# Designing a nanobody against a spider mite cystatin

The site on this target, a cystatin domain-containing protein from Tetranychidae, mixes charged and hydrophobic groups. A helix presents aspartate, histidine and arginine alongside leucine and isoleucine, a strand adds another leucine, and a nearby loop carries glutamates. A binder has to cover the nonpolar surface while accommodating both signs of charge.

Target sequence: MPMLCGGWGQTKDADDLTHRIVAQVKPELERKLNREFEQLSAVSYKSQIVNGTNYLIKAKASDDEHVHIRVHLPIRSEEASLVNHKDKVPPSDELEVF

Starting nanobody: QVQLVESGGGSVQAGGSLRLSCAASGNFSRIATLGWFRQAPGKEREGVAALIRGIGLTYYADSVKGRFTVSLDNAKNTVYLQMNSLKPEDTALYYCAATDRVPLFGPLSADDYDYWGQGTQVTVSA

Modelled complex:
């Protein structure tokens, strides 16, 4: 049986968990960008089962700007880690792994 | 330190409404999540409603969905629980709670909350 680690799922609409992940990591994202977001709301995501779960989340910051974030949630943990990010992403850009 | 003081409890007949208030004082700016919990005699404390500040996400126990509404007045540092269509099974001691975290798997889990009020009694008669 081949290893399935590293496979990313299809893009899904945001759910309760991804909304909470975005809310949880928002302060760290703001510190890294030296910005405050009046709005940062999950729109869609991809996930990857590893030792825990990796998330790639598209979040709306304004009508003209999305942010894509990569997050790791360790197995059985309540604390997600912001791994990487792209700001100032046009809303039309598709969510791609980075 | 955050201090929480509930008010607005009382007795009401089934079908009635009450609005609970929770006044917060101290270092409230750090608080990310606010919740309402209740405990009926002989039962475990259960989550009723929760609100994540900033983005305004709300969560409700299935037993109260459509009847209860949680809200926050940032100017007054006050959290409200509007309880409509009350039933005798809503009778309980109601607690306000707060934490500086955003719980991922259970914003209605008491274990995730650090600060608690003393509670206000709600009694709903048939």
């Amino acid at each position: 049986m081949p290893m399935l680690c590293g496979g990313w799922g299809q893009t899904k609409d945001a759910d309760d968990l991804t909304h909470r992940i975005v809310a949880q990591v928002k302060p760290e994202l703001e510190r890294k960008l030296n910005r405050e977001f009046e709005q940062l709301s999950a729109v869609s995501y991809k996930s990857q089962i590893v030792n825990g779960t990796n998330y790639l989340i598209k979040a709306k910051a304004s009508d003209d700007e999305h942010v894509h974030i990569r997050v790791h949630l360790p197995i059985r943990s309540e604390e997600a880690s912001l791994v990487n990010h792209k700001d100032k992403v046009p809303p039309s850009d598709e969510l791609e792994v980075f | 330190q955050v201090q929480l003081v509930e008010s607005g409890g009382g007795s009401v007949q089934a079908g009635g409404s009450l609005r609970l208030s929770c006044a917060a004082s101290g270092n409230f700016s750090r608080i990310a999540t606010l919740g309402w919990f209740r405990q009926a005699p002989g039962k475990e404390r259960e989550g009723v409603a929760a609100l994540i500040r900033g983005i305004g996400l709300t969560y409700y126990a299935d037993s109260v969905k459509g009847r209860f509404t949680v809200s926050l007045d940032n100017a007054k540092n006050t959290v409200y629980l509007q309880m409509n269509s009350l039933k005798p099974e809503d009778t309980a001691l109601y607690y306000c709670a707060a934490t500086d975290r955003v719980p991922l798997f259970g914003p209605l889990s008491a274990d995730d909350y650090d600060y608690w009020g003393q509670g206000t009694q709600v009694t709903v008669s048939a």

Residues are numbered sequentially along each chain, without an antibody numbering scheme. All structures and binding effects here come from computation, and none is an experimental measurement. Each round modifies the running best and is compared with it.

## 1. D112E

D112E leaves predicted binding essentially unchanged. The binder's Asp112, in CDR3, lies near the target's Glu78, and glutamate preserves that pairing of negative charges. The binder's Ile55 gains contact with the target's Ala23, but the starting design remains the running best.

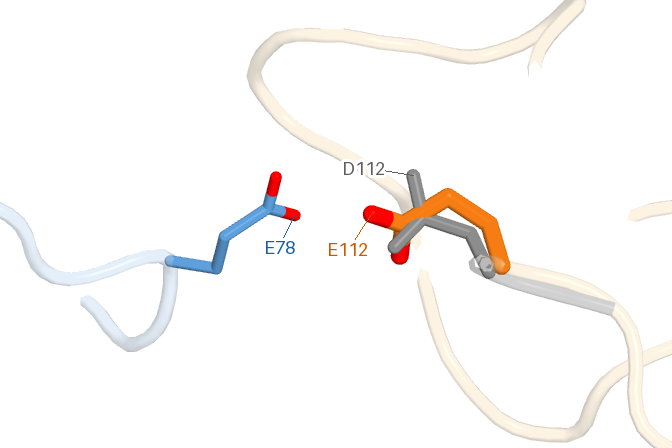
D112E near the target's Glu78, with the old side chain in gray, the new one in orange and target residues in blue. Dashes in these pictures mark polar contacts in a single prediction; only those that persist from model to model count as bonds in the text.

## 2. P103E

With P103E, the nanobody is expected to be a much weaker binder. Pro103 in CDR3 makes a backbone hydrogen bond to the target's Arg20, whereas the variant cannot be placed reliably. An extra negative charge near the target's Glu78 may be responsible. Proline stays.

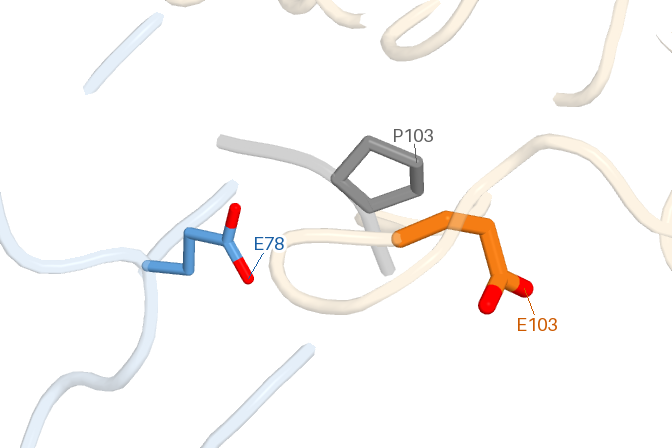
P103E and the target's Glu78.

## 3. L57N

L57N comes out behind in the prediction. Leu57 in CDR2 rests against the target's His19, and with asparagine the binding arrangement becomes uncertain. A small polar amide is probably a poor substitute for that nonpolar contact, and the change is dropped.

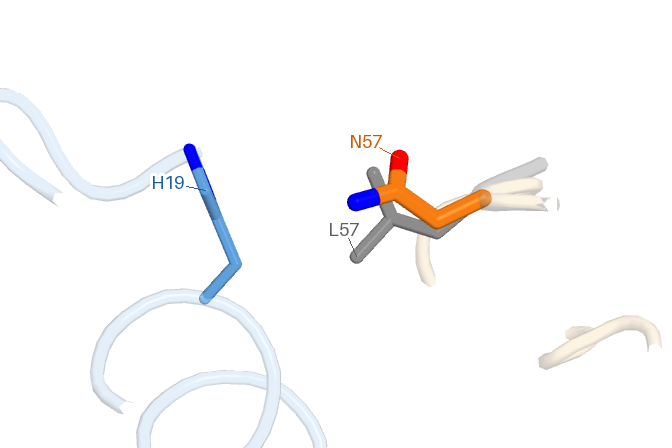
L57N and the target's His19.

## 4. P107Q

Predicted binding is much stronger with P107Q, which becomes the running best. Both proline and glutamine at this CDR3 position lie against the target's Arg20. The gains appear in CDR2, where Ile55 now meets the target's His19 and Ala23, and Leu57 meets its Asp16. Glutamine may let the nanobody settle differently on the helix.

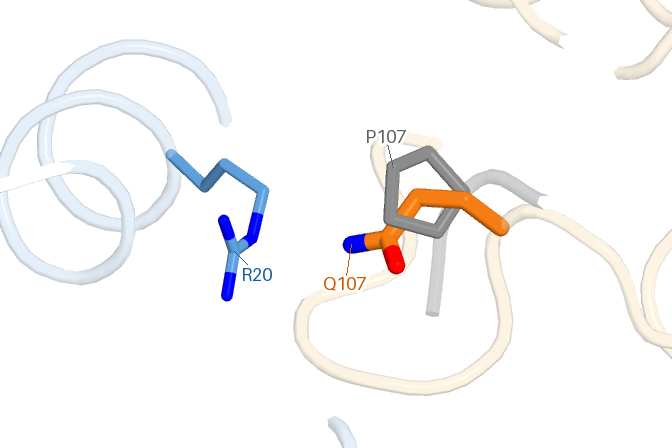
P107Q and the target's Arg20.

## 5. L57M

L57M comes out ahead in the prediction and is carried forward. In the running best, the binder's Leu57 touches only the target's Asp16, while methionine reaches both Asp16 and His19. Its longer, flexible side chain seems suited to spanning this turn of the helix while staying nonpolar.

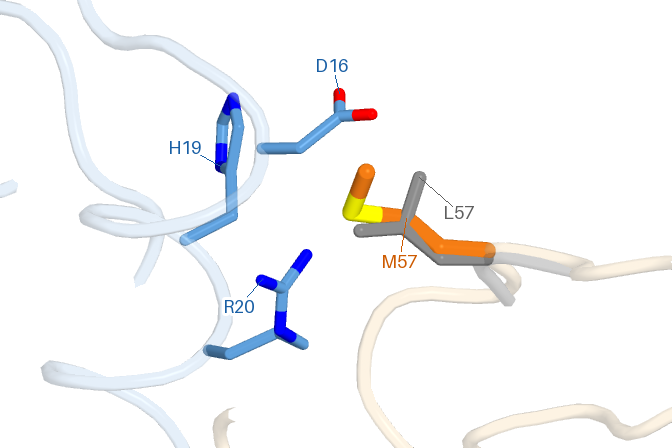
L57M with the target's Asp16, His19 and Arg20.

## 6. L104Q

L104Q makes predicted binding much weaker and is discarded. Leu104 in CDR3 nestles among the target's Arg20, Ile21, Gln24, Leu73 and Glu78, and its backbone hydrogen-bonds to Arg20 and Glu78. The glutamine variant has no dependable modelled position, plausibly because an amide is costly to bury beside Ile21 and Leu73.

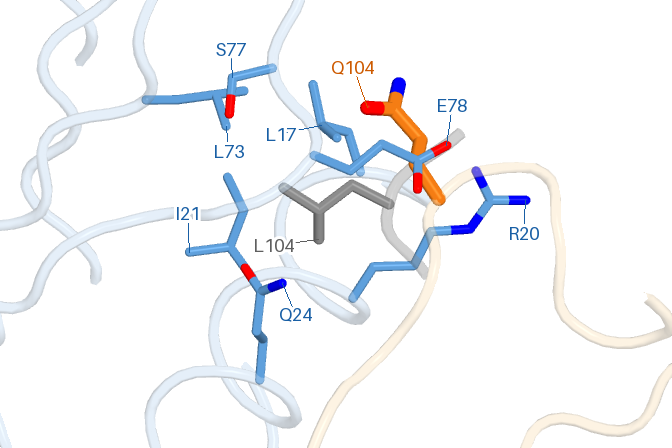
L104Q with the target's Leu17, Arg20, Ile21, Gln24, Leu73, Ser77 and Glu78.

## 7. L104F

The L104F variant is expected to be a far weaker binder, so leucine stays. Leucine's contacts across helix, strand and loop give way to an uncertain complex. Since phenylalanine is also hydrophobic, shape probably matters too: a broad, rigid ring may not fit where leucine does.

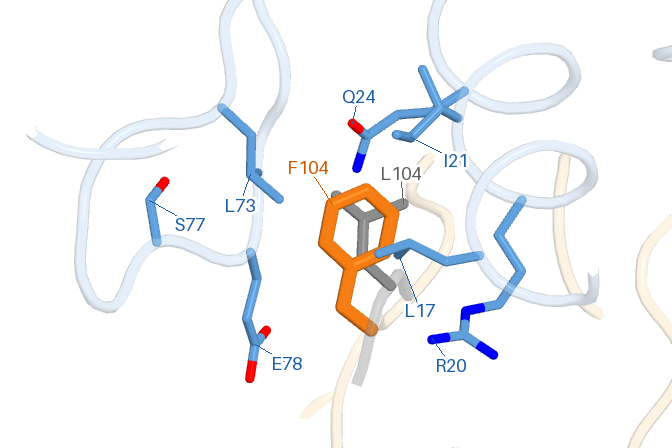
L104F among the target's Leu17, Arg20, Ile21, Gln24, Leu73, Ser77 and Glu78.

## 8. F105H

F105H falls behind in the prediction and is not kept. Phe105 in CDR3 covers the target's Leu17, Leu73 and Glu78. Histidine holds on to Glu78 and adds a hydrogen bond there, but leaves both leucines, and the binder's Gly106 loses its backbone bond to Glu78. The new polar contact apparently cannot repay those losses.

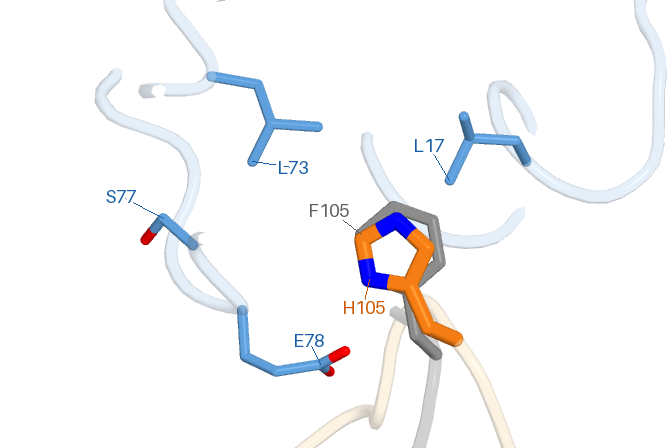
F105H with the target's Leu17, Leu73, Ser77 and Glu78.

## 9. V102E

Predicted binding is much weaker with V102E, and valine is retained. Val102 in CDR3 sits on the target's Arg20, Ala23 and Gln24, with a backbone hydrogen bond to Gln24. Glutamate could in principle pair with arginine, yet no convincing complex emerges. This close contact with the helix probably needs a compact, uncharged group.

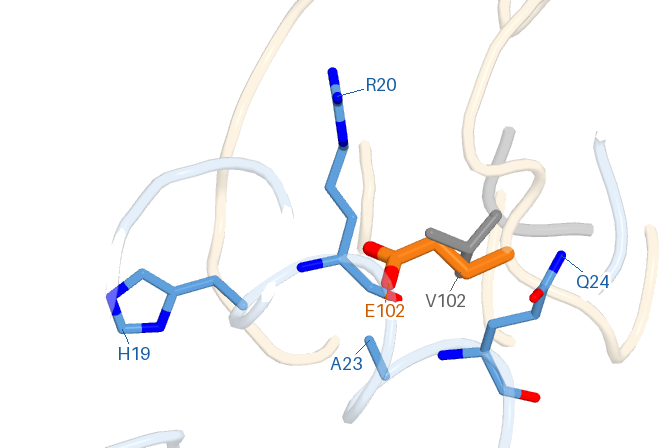
V102E with the target's His19, Arg20, Ala23 and Gln24.

## 10. L104R

L104R comes out far behind in the prediction and is set aside. The variant cannot be docked with confidence, despite the target's Glu78 offering an opposite charge. Arginine would bring a long, charged group into the space leucine fills beside the target's Ile21, Leu73 and positive Arg20, a likely mismatch in both size and chemistry.

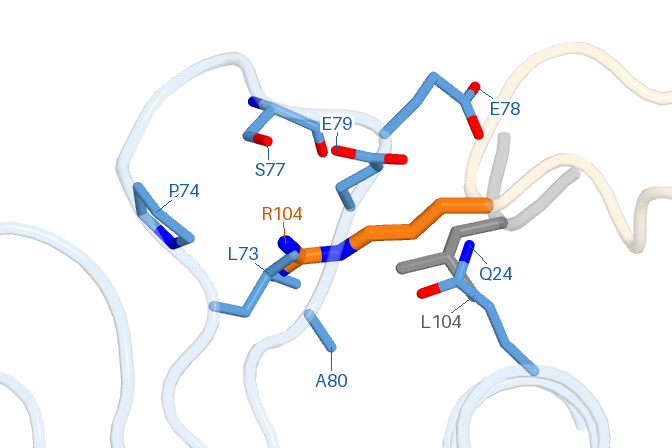
L104R, laid onto the earlier design's pose, with the target's Gln24, Leu73, Pro74, Ser77, Glu78, Glu79 and Ala80.

## 11. F105K

With F105K, the design is expected to be a much weaker binder, so phenylalanine stays. Lysine keeps the packing and backbone bond with the target's Glu78 but gives up Leu17 and Leu73. The binder's Ile55 also loses the target's Arg20, and Gly106 loses its bond to Glu78. As with histidine, uncovering the two leucines looks costly.

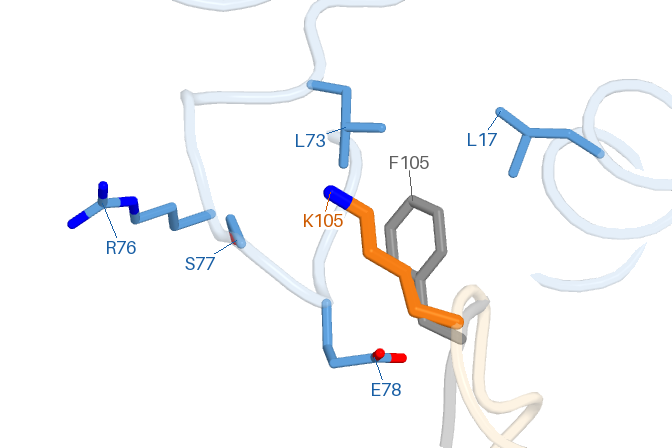
F105K with the target's Leu17, Leu73, Arg76, Ser77 and Glu78.

## 12. P103I/G106S

P103I/G106S gives stronger predicted binding and becomes the running best. In CDR3, Ile103 only grazes the target's Arg20 and Glu78, as proline does by this stage. Ser106 keeps glycine's backbone bond to Glu78 and adds another hydrogen bond, as a hydroxyl readily can with a carboxylate. The binder's Met57 gains the target's Arg20, while Ile55 loses His19. Because the changes arrive together, neither can take the credit alone.

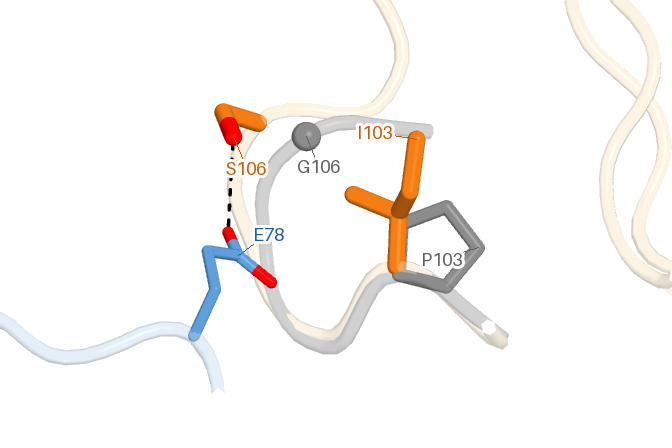
P103I/G106S and the target's Glu78.

## 13. L104F

On the updated running best, L104F again makes predicted binding much weaker and is discarded. Leucine still has its full set of contacts, and the phenylalanine variant still finds no reliable placement. The changes at nearby binder positions do not seem to have made room for a ring.

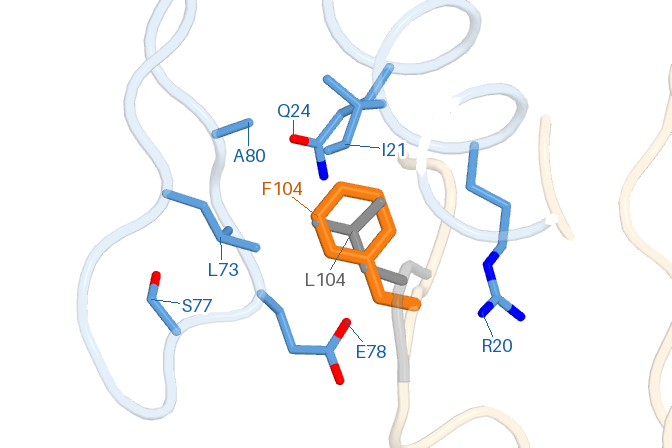
L104F with the target's Arg20, Ile21, Gln24, Leu73, Ser77, Glu78 and Ala80.

## 14. I103T

I103T comes out behind in the prediction, so isoleucine stays. Both residues make only marginal contact with the target's Arg20 and Glu78. However, the binder's Ser106 loses both hydrogen bonds to Glu78, and Met57 loses Arg20. Position 103 may therefore act indirectly, through the shape of CDR3.

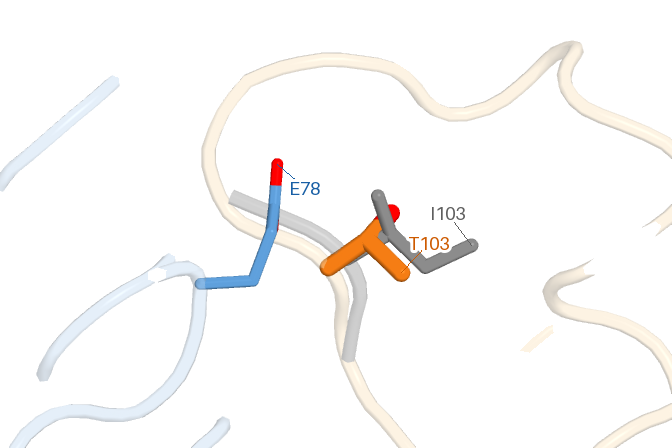
I103T and the target's Glu78.

## 15. Q107I

Predicted binding is far weaker with Q107I, and glutamine is kept. Either side chain just brushes the target's Arg20. Around that arginine, the binder's Ile55 and Met57 lose contact, while Tyr59 gains packing and Ile103 a backbone bond. This exchange does not readily explain so large a drop.

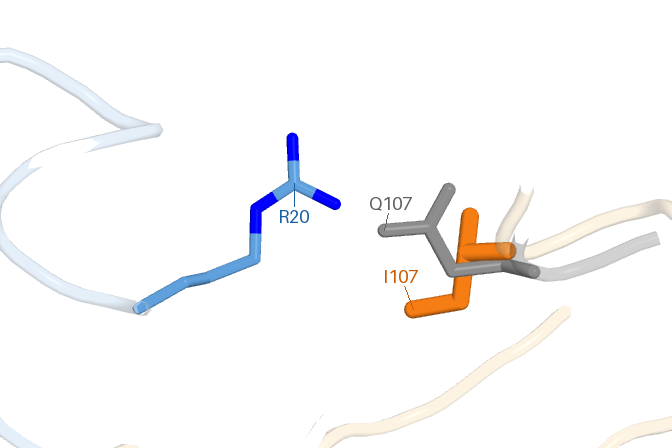
Q107I and the target's Arg20.

## 16. I103M

The I103M variant is expected to be a weaker binder and is not retained. Methionine, like isoleucine, hardly meets the target. The binder's Met57 loses the target's Arg20 and Ser106 loses one bond to Glu78, although Asp112 is no longer close to that like charge. Hydrophobicity alone appears insufficient at position 103.

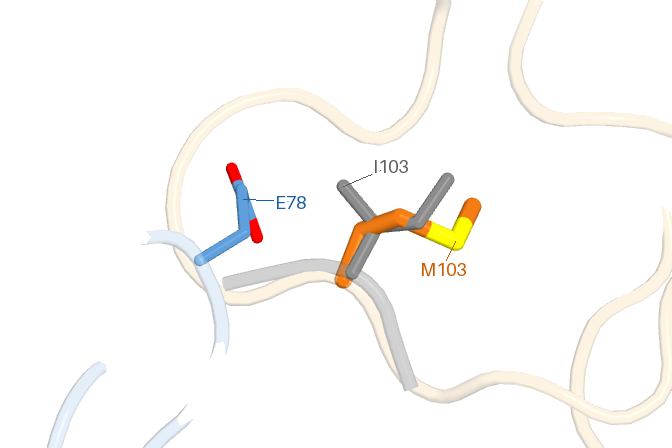
I103M and the target's Glu78.

## 17. I103Y

I103Y gives weaker predicted binding, leaving the running best unchanged. Tyrosine packs against the target's Glu78, which isoleucine only skims, and the binder's Ile55 regains the target's His19. Yet Ser106 loses both bonds to Glu78 and Met57 loses Arg20. These recurring losses suggest that isoleucine supports contacts made by other residues.

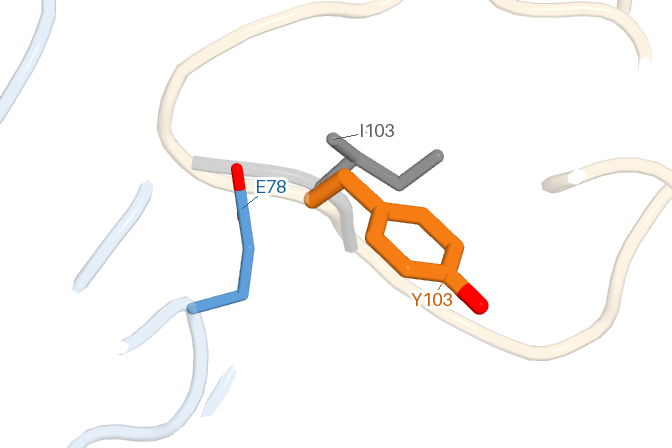
I103Y and the target's Glu78.

## The resulting design

The overall best is the round 12 design, carrying L57M/P103I/G106S/P107Q. It is expected to be a much stronger binder than the starting nanobody, and its interface is modelled with confidence.

Final sequence: QVQLVESGGGSVQAGGSLRLSCAASGNFSRIATLGWFRQAPGKEREGVAALIRGIGMTYYADSVKGRFTVSLDNAKNTVYLQMNSLKPEDTALYYCAATDRVILFSQLSADDYDYWGQGTQVTVSA

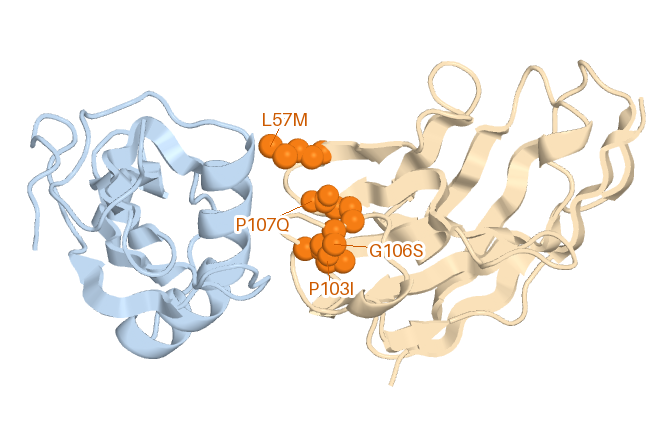
The final complex, with the target in pale blue, the binder in pale orange and side chains that differ from the start as orange spheres.

## What this target wants from a binder

The predictions favor a nonpolar CDR3 core: compact Val102 on the target's helix, Leu104 between helix, strand and loop, and aromatic Phe105 over the target's Leu17 and Leu73. Backbone hydrogen bonds from these binder residues engage the target's Arg20, Gln24 and Glu78.

Around that core, they favor a flexible, nonpolar Met57 across the target's Asp16, His19 and Arg20. In the model, the binder's Ile52, Ile55 and Tyr59 also surround Arg20, though none is varied here. Ser106, bonded to the target's Glu78, is favored together with Ile103. Gln107 is preferred over proline or isoleucine despite little direct contact.

The predictions argue against charges at binder positions 102 to 105, an amide or ring at 104, histidine at 105 and asparagine at 57. A new contact with the target's Glu78 does not appear worthwhile when it costs hydrophobic packing or existing hydrogen bonds.